# Fitting a minibinder to the sheet edge of an IS200-like transposase domain

An exposed β-strand poses two chemical problems at once. Its backbone needs well-aligned hydrogen-bond partners, while the nonpolar side chains beside it need covering without stranding nearby charges away from water. That is the situation at this site on a transposase IS200-like domain-containing protein from Pirellulaceae, where a sheet edge runs alongside a helix.

Target sequence: MVRLARSEVFDPHEVVIAHLYNRTCRRCFLMGNDQVSGKNFDHRKIWIEKYLQQFAEFFSLDLLAFSILDNHLHLILRSRPDLVATWSDREVARRWLMLCPHRRKSDGSPLPPSEPELKSIAGCPIKCQEIRERLSSFSWWMRLLCQRVAMRAQRG

Starting binder, a 67-residue minibinder: MNMEMLRALRAAAAEVKRTGKPQFVPSPSMRKNAEVFSQLHDENPGLRLFLNGDPDAGIITVYDVPR

Structure prediction before any mutation:
């Protein structure tokens, strides 16, 4: 069984399978069953799964398996720096802007990136390389997931 | 690699592709079977494996993510 890899600094070019777990990035899970068990657990499971599917569509990481439990999330991901290396700078920019959009529809879903937004990334080699590395990074996946979960719970 | 589980997951994947309906396979350990899951993903990149219950004992739901 492959161990958790936290290697975006040391070896971002290796295909690695990682077992990731997190006590579900939300203070409400840490506050115990009273808030979670009564009202919000099924709702959070649904939208966490939607974030995982969105992430799997645009990151260069394979979502191999996942489990969403009352108090933690368990993922098996495989990094694909081999895939992100084949994407054009424009595709790298597009995928990142779908994960972290500058503009959203009224329902919160991302708007397709505009040409100026795409060129601001794809036309800057340093920024594009940084984002290419982010797209195959376990740490960026978990950081964004935790951010989304935290922001969604504040609305509630 | 657990070939019995791989065979069951392959059959489930084929049925998901044929019917569009989720399939359920008795649980493998999530921790012990990453190799099986990676093989299934390589064969079926659009499918998802969700483990209901304990990651070491439960039911795998195999399903297709709708577009």
């Amino acid at each position: 069984m492959v161990r958790l890899a936290r290697s975006e600094v040391f070896d971002p070019h290796e295909v690695v399978i990682a077992h990731l777990y997190n006590r579900t990035c939300r203070r409400c899970f840490l506050m115990g069953n009273d808030q979670v068990s009564g009202k919000n657990f099924d709702h959070r499971k649904i939208w966490i799964e939607k974030y995982l599917q969105q992430f799997a569509e645009f990151f260069s990481l394979d979502l191999l398996a996942f489990s969403i439990l009352d108090n933690h999330l368990h993922l098996i991901l495989r990094s694909r720096p081999d895939l992100v290396a084949t994407w054009s700078d424009r595709e790298v920019a597009r995928r990142w802007l779908m994960l972290c959009p500058h503009r959203r529809k009224s329902d919160g879903s991302p708007l397709p990136p505009s040409e100026p937004e795409l060129k601001s990334i794809a036309g800057c080699p340093i920024k594009c390389q940084e984002i290419r590395e982010r797209l195959s990074s376990f740490s960026w996946w978990m950081r964004l997931l935790c951010q989304r979960v935290a922001m969604r719970a504040q609305r509630g | 690699m657990n070939m019995e589980m791989l065979r069951a997951l392959r059959a489930a994947a084929a049925e998901v592709k044929r019917t569009g309906k989720p399939q359920f396979v008795p649980s493998p350990s999530m921790r012990k079977n990453a190799e099986v899951f990676s093989q299934l993903h390589d064969e079926n990149p659009g499918l998802r494996l969700f483990l209901n219950g304990d990651p070491d004992a439960g039911i795998i739901t195999v399903y297709d993510v709708p577009r």

The binder lays its second strand against target F66 and S67, and its second helix across target L64, A65 and I76. Every structure and outcome here comes from computation, and none from an assay. Each design is a single mutation of the parent, meaning the best binder so far.

## 1. P55R

Binder P55 sits in the loop after the second strand, resting on target L69 and H74. The P55R mutant is predicted to bind more avidly than the parent, and it becomes the new parent.

The arginine lies against target Y21 instead, and binder S38 picks up target L64. The gain could come from these contacts or simply from releasing proline's constraint on the loop.

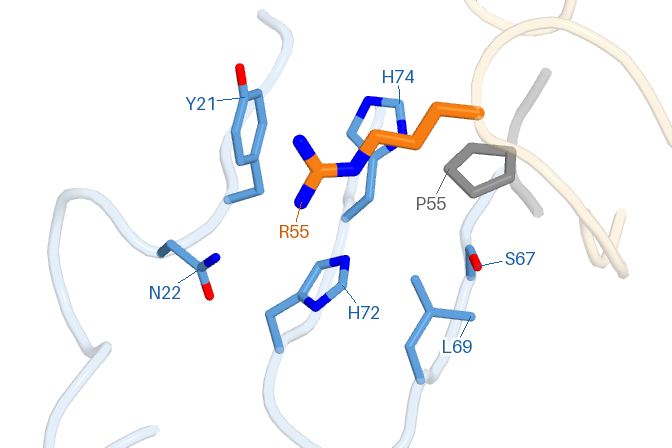
P55R, with the old side chain in gray, the new one in orange, and target residues including Y21, L69 and H74 in blue. Dashes in these pictures mark polar contacts in a single prediction; some don't hold up in repeat predictions, and the text doesn't count them.

## 2. R55K

This mutation keeps the positive charge but removes the guanidinium group from the residue touching target Y21. The variant performs on par with the parent in the prediction, so arginine stays.

Lysine finds no lasting partner on the target. That suggests the Y21 contact is dispensable, and that the earlier gain owed more to losing proline.

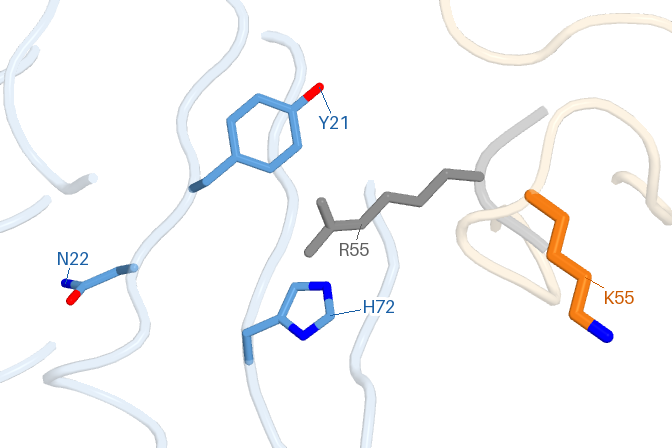
R55K near target Y21, N22 and H72.

## 3. V65D

Binder V65, in a loop near the C-terminus, leans on Q53 of the target helix. Relative to the parent, V65D is expected to bind far worse.

Aspartate keeps that contact and even hydrogen-bonds to Q53, while binder L51 loses its side-chain contact with target F66. A carboxylate is costly to desolvate, and this helix already carries E49 and E57, so the charge may cost more than the bond repays.

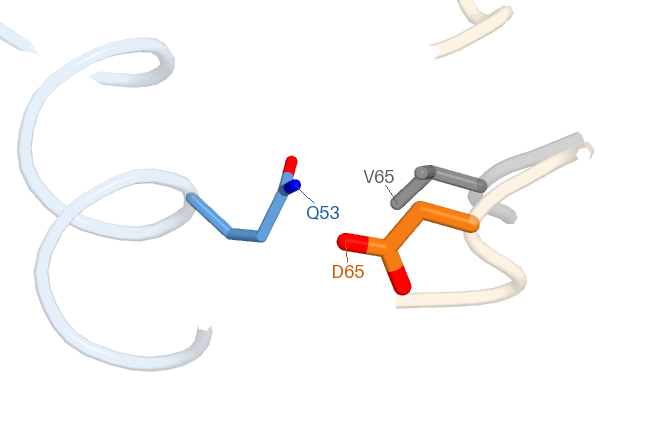
V65D beside target Q53.

## 4. L51W

Binder L51, on the second strand, touches target A65 and F66 while its backbone hydrogen-bonds to F66 and S67. With tryptophan here, the mutant should bind much as the parent does, by the prediction.

The backbone bonds survive. The side chain moves to target S67, and binder M30 takes up A65, F66 and S67, which may make this an even trade.

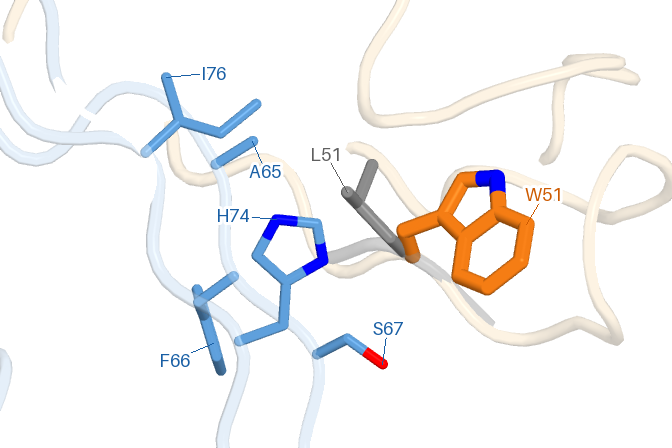
L51W with target A65, F66, S67, H74 and I76.

## 5. L51F

Phenylalanine puts a smaller ring in place of the same leucine over target A65 and F66. Its modelled performance matches the parent's.

Again the backbone bonds hold, the ring meets target S67, and binder M30 covers A65 and F66. Aromatic bulk appears to add nothing here.

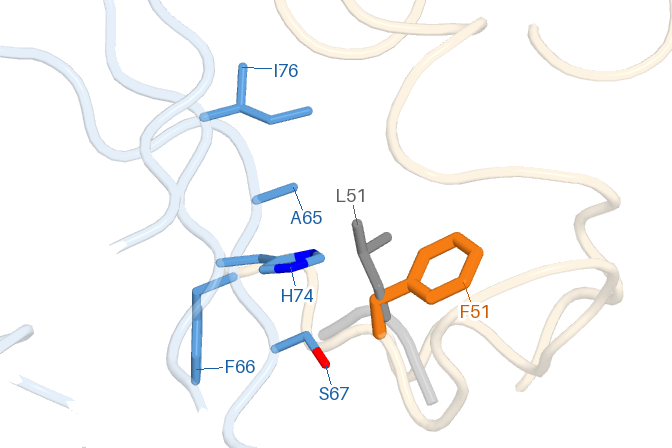
L51F with target A65, F66, S67, H74 and I76.

## 6. F50L

Binder F50, the preceding strand residue, lies against target F66, S67 and I68. F50L is predicted to bind about the same as the parent.

Leucine keeps only F66. Nonpolar cover for that ring may be all this position needs to supply.

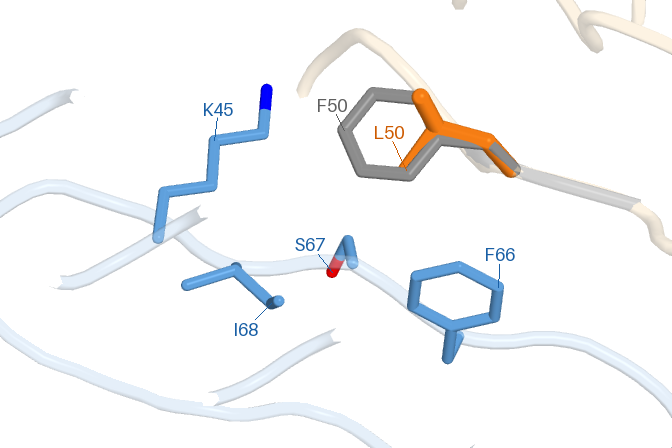
F50L with target K45, F66, S67 and I68.

## 7. H41L

Binder H41, on the second helix, hydrogen-bonds to target D62 and nestles against D62 and L64. The H41L mutant is predicted to bind far less avidly than the parent.

The model cannot place this binder reliably, so there are no new contacts to interpret. Leucine cannot form histidine's side-chain hydrogen bond, and losing that polar anchor is a plausible cause.

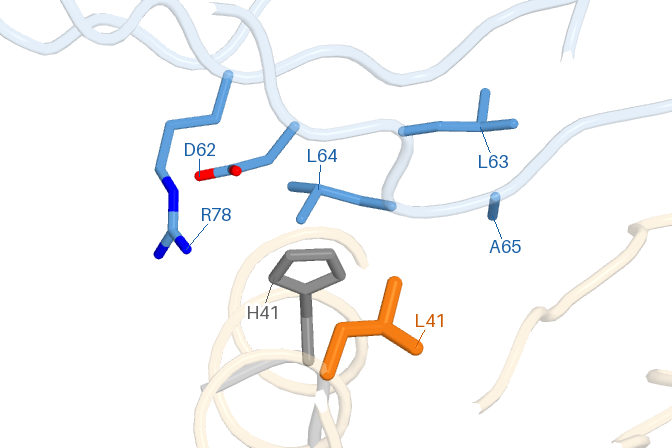
H41L laid onto the parent's pose, with target D62, L63, L64, A65 and R78.

## 8. L51E

This design puts a charge where binder L51 touches target A65 and F66. The variant comes out level with the parent in the calculation.

Its backbone still bonds to target F66 and S67, and now to I68 too. Binder M30 gains A65, F66 and S67, while binder S38 leaves target L64 and binder F50 leaves target S67. Tolerance of glutamate suggests that position 51 contributes mainly through its backbone.

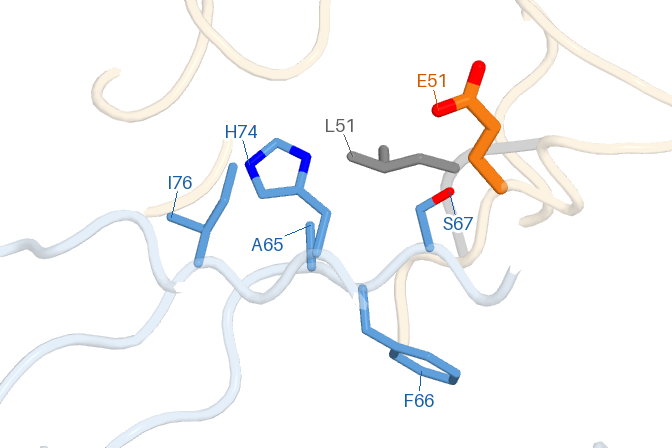
L51E with target A65, F66, S67, H74 and I76.

## 9. M30Q

Binder M30 sits in the loop before the second helix and, in this parent, only grazes target I76. Relative to the parent, M30Q has about the same predicted affinity.

Glutamine makes no persistent contact with the target. With methionine doing so little in this pose, there is probably little to lose.

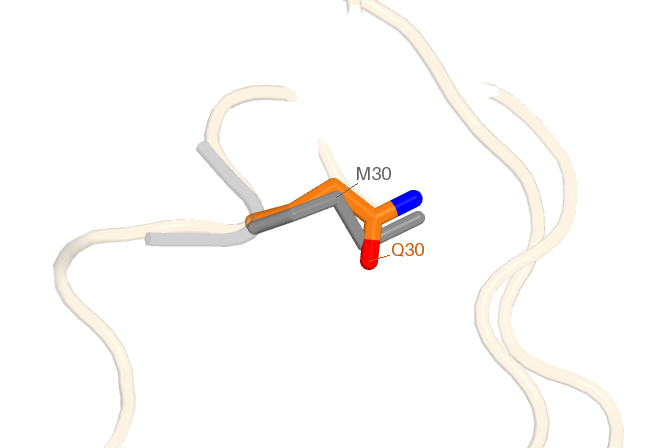
M30Q, with no target residue close enough to be drawn.

## 10. F37W

Binder F37 projects from the second helix onto target A65 and I76. The F37W mutant is expected to bind just as avidly as the parent.

The larger ring also reaches target L64, and the pose shifts. Binder M30 gains target A65 and F66, and binder F50 gains target Q53. However, binder S38 leaves L64, and binder L49 loses both A65 and its backbone bond to F66. The gains and losses seem to cancel.

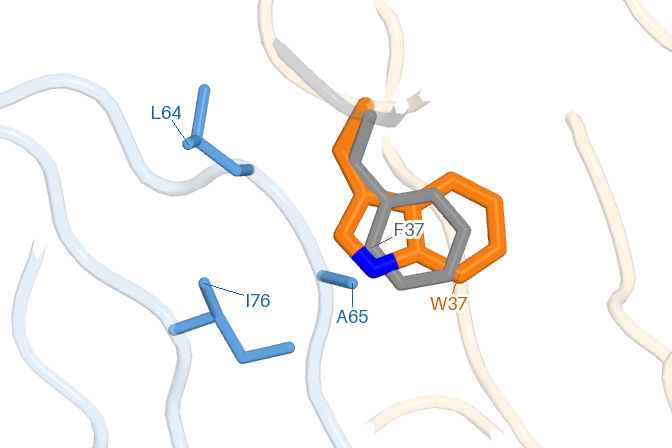
F37W over target L64, A65 and I76.

## 11. L49R

Binder L49, early in the second strand, touches target A65 and pairs with the F66 backbone. The L49R variant performs far worse than the parent in the prediction.

Arginine makes neither contact and turns up against target Q53. Binder F50 loses target S67 and I68, and binder S38 loses L64, although M30 gains contacts along the edge. F37W gave up the same L49 contacts without penalty, so the likelier problem is a long, charged side chain in a place suited to a nonpolar one.

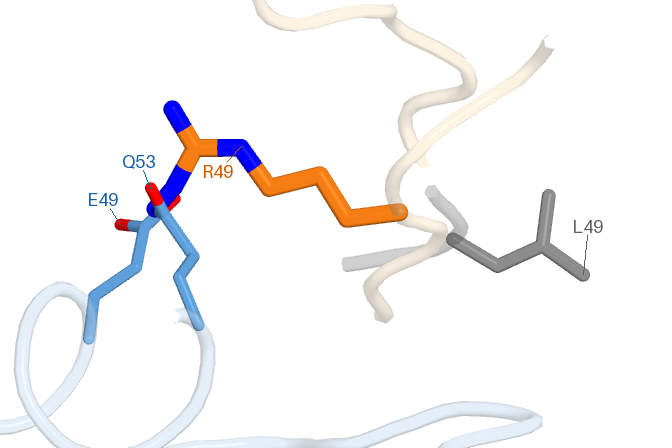
L49R with target E49 and Q53, the old binder laid onto the new pose.

## 12. R48G

Binder R48, in the loop leading into that strand, rests on target L63. R48G is predicted to bind worse than the parent.

Glycine holds no stable target contact, and binder F50 loses target S67. New contacts from binder L51 to S67 and from binder Y63 to target Q53 do not compensate. Both the missing side chain and a floppier entry to the strand could contribute.

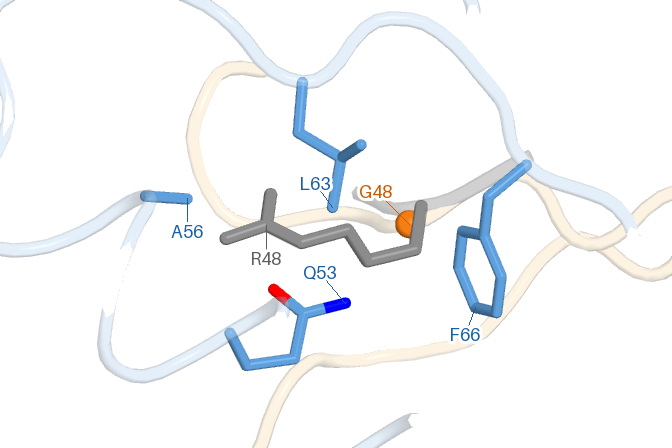
R48G near target Q53, A56, L63 and F66.

## 13. F37H

Histidine offers a smaller, more polar ring where binder F37 covers target A65 and I76. The computed affinity of this mutant is close to the parent's.

Histidine retains only A65, and the pose shifts. Binder L49 lets go of target A65 and F66, and binder F50 of S67, while binder M30 moves onto all three. The interface seems able to rearrange around different rings at position 37.

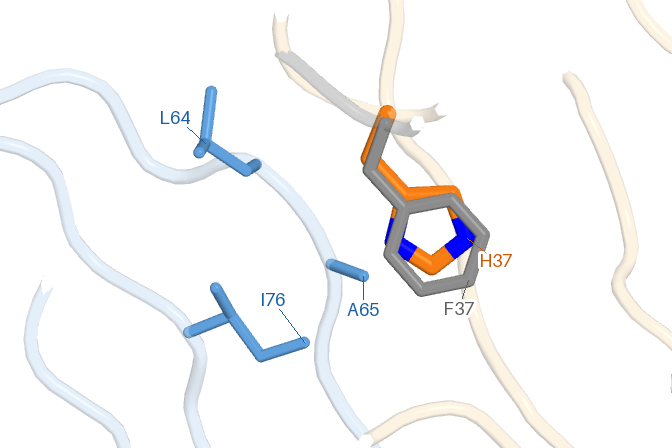
F37H over target L64, A65 and I76.

## 14. L51N

Binder L51, with its contacts to target A65 and F66, now becomes a small, polar asparagine. The variant performs on par with the parent in the model.

Only its backbone bonds to target F66 and S67 remain. Binder M30 again covers A65 and F66, and binder Y63 hydrogen-bonds to target Q53. Aromatic, acidic and amide replacements thus all point to a backbone role for position 51.

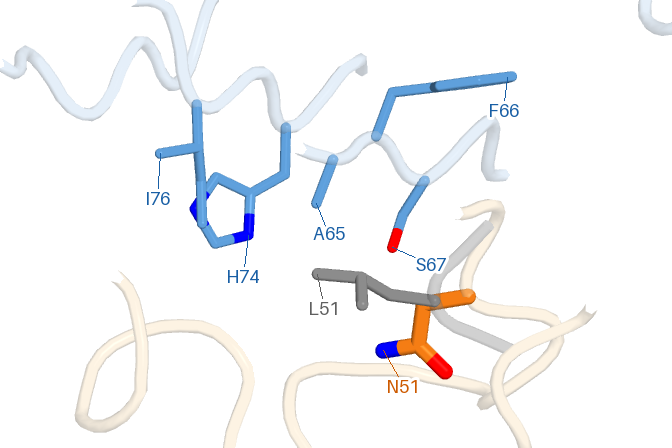
L51N with target A65, F66, S67, H74 and I76.

## 15. F50Y

This mutation adds a hydroxyl to the binder ring lying on target F66, S67 and I68. Predicted binding is essentially unchanged from the parent's.

Tyrosine stays on F66 and S67 and hydrogen-bonds to the I68 backbone, while binder L51 loses its side-chain contact with F66. The new bond may only replace one with water. What phenylalanine, leucine and tyrosine share here is contact with F66.

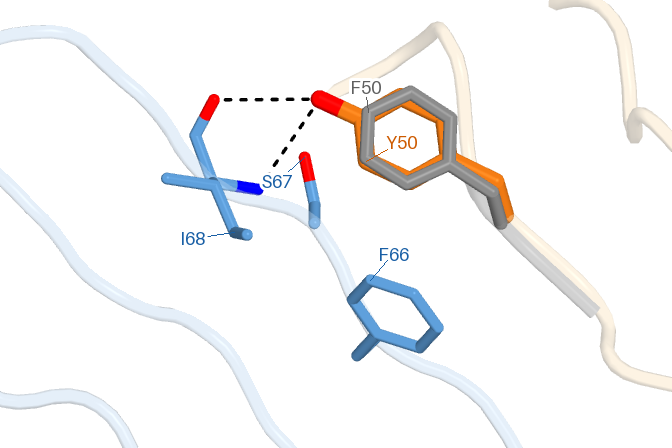
F50Y with target F66, S67 and I68.

## 16. G53Y

Binder G53, toward the end of the second strand, just brushes target L69. The G53Y mutant is predicted to bind more avidly than the parent, and it is carried forward.

The pose shifts, with binder Y53 lying against target S67 and making backbone hydrogen bonds to F66 and S67. Binder M30 gains target A65 and F66, and binder A34 gains I76. Meanwhile, binder L49 releases A65 and F66, and binder S38 releases L64.

In effect, the strand slides so that binder positions 51 and 53 do the pairing formerly done by 49 and 51. Tyrosine favors strand geometry much more than glycine does, which may stabilize this register.

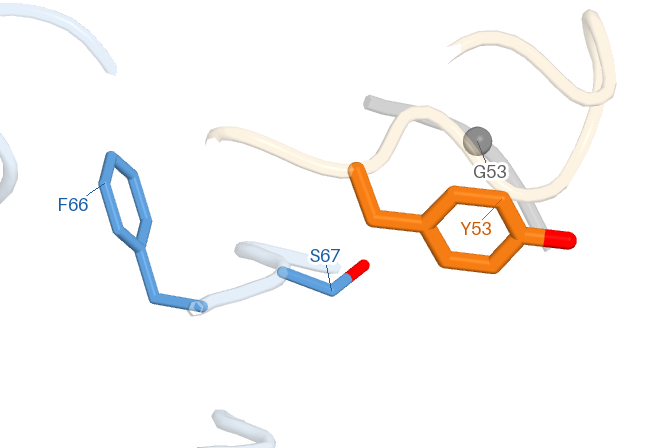
G53Y with target F66 and S67, the old binder laid onto the new pose.

## 17. R31W

In the new parent, binder loop residue R31 makes only glancing contact with target H19, Y21 and H74. The R31W variant performs comparably in the prediction, so arginine stays.

Tryptophan settles against target H19, H74 and I76. The contacts do not explain why this fuller packing brings no gain.

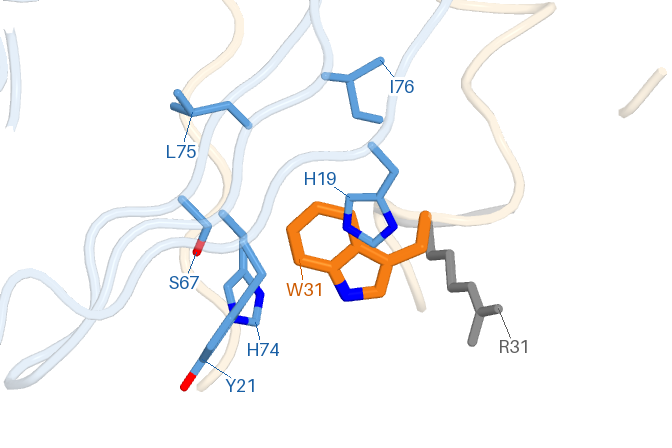
R31W with target residues including H19, Y21, H74 and I76.

## 18. R31E

This mutation reverses the charge of the binder residue skimming target H19, Y21 and H74. R31E is expected to bind about as well as the parent.

Glutamate touches the same residues just as lightly, and binder Y63 gains a hydrogen bond to target Q53. Position 31 appears too peripheral for its charge to matter.

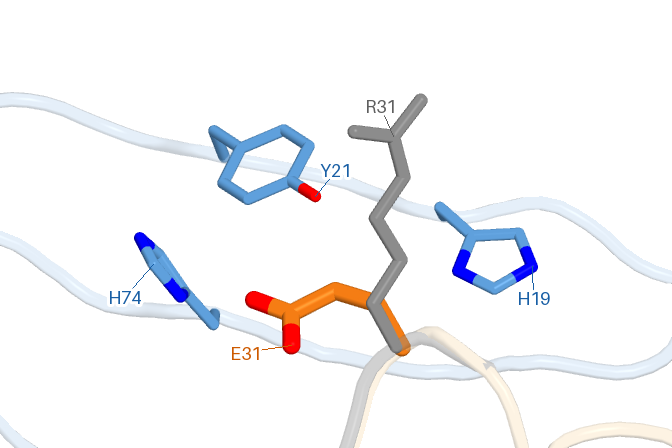
R31E near target H19, Y21 and H74.

## What this target wants

The best design overall is design 16, which carries P55R and G53Y. It has a confidently modelled interface and is predicted to bind far better than the starting binder.

Final binder: MNMEMLRALRAAAAEVKRTGKPQFVPSPSMRKNAEVFSQLHDENPGLRLFLNYDRDAGIITVYDVPR

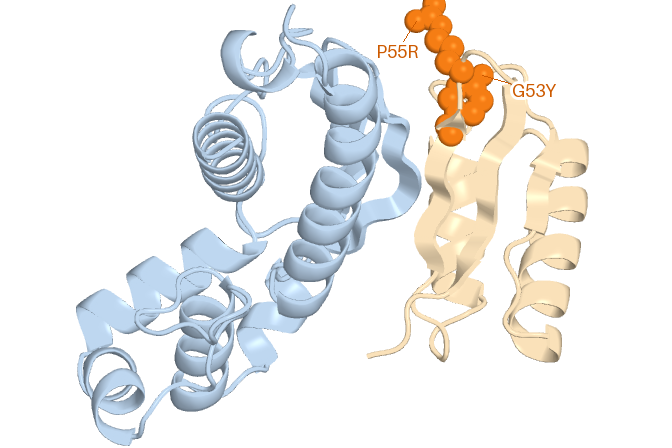
The final complex, with the target in pale blue, the binder in pale orange and the side chains that differ from the start as orange spheres.

The predictions favor strand pairing with target F66 and S67, supplied here by binder positions 51 and 53. Tyrosine is preferred to glycine at 53, and arginine or lysine to proline at 55. Position 51 accepts varied side chains, though that was tested only before the register shift.

Around this pairing, the final model has nonpolar cover on both sides. Binder M30, A34 and F37 lie on the target patch around A65 and I76, while binder F50 meets target Q53, A56, L63 and F66. In the earlier pose, other rings serve at 37 and leucine or tyrosine at 50. Glutamine is tolerated at 30 there too, but that methionine is much more involved in the final interface.

At the rim, the predictions favor keeping binder H41, which now hydrogen-bonds to the target L64 backbone, and binder R48, which bonds to the Q53 backbone and touches E57. Binder S38 and D42 engage target R78, and binder Y63 bonds to target E49, although those binder residues were never varied.

The changes to avoid, by these predictions, are leucine at binder position 41, glycine at 48, arginine for the leucine at 49, and aspartate for the valine at 65. Extra bulk or reversed charge at 31 offers no predicted benefit.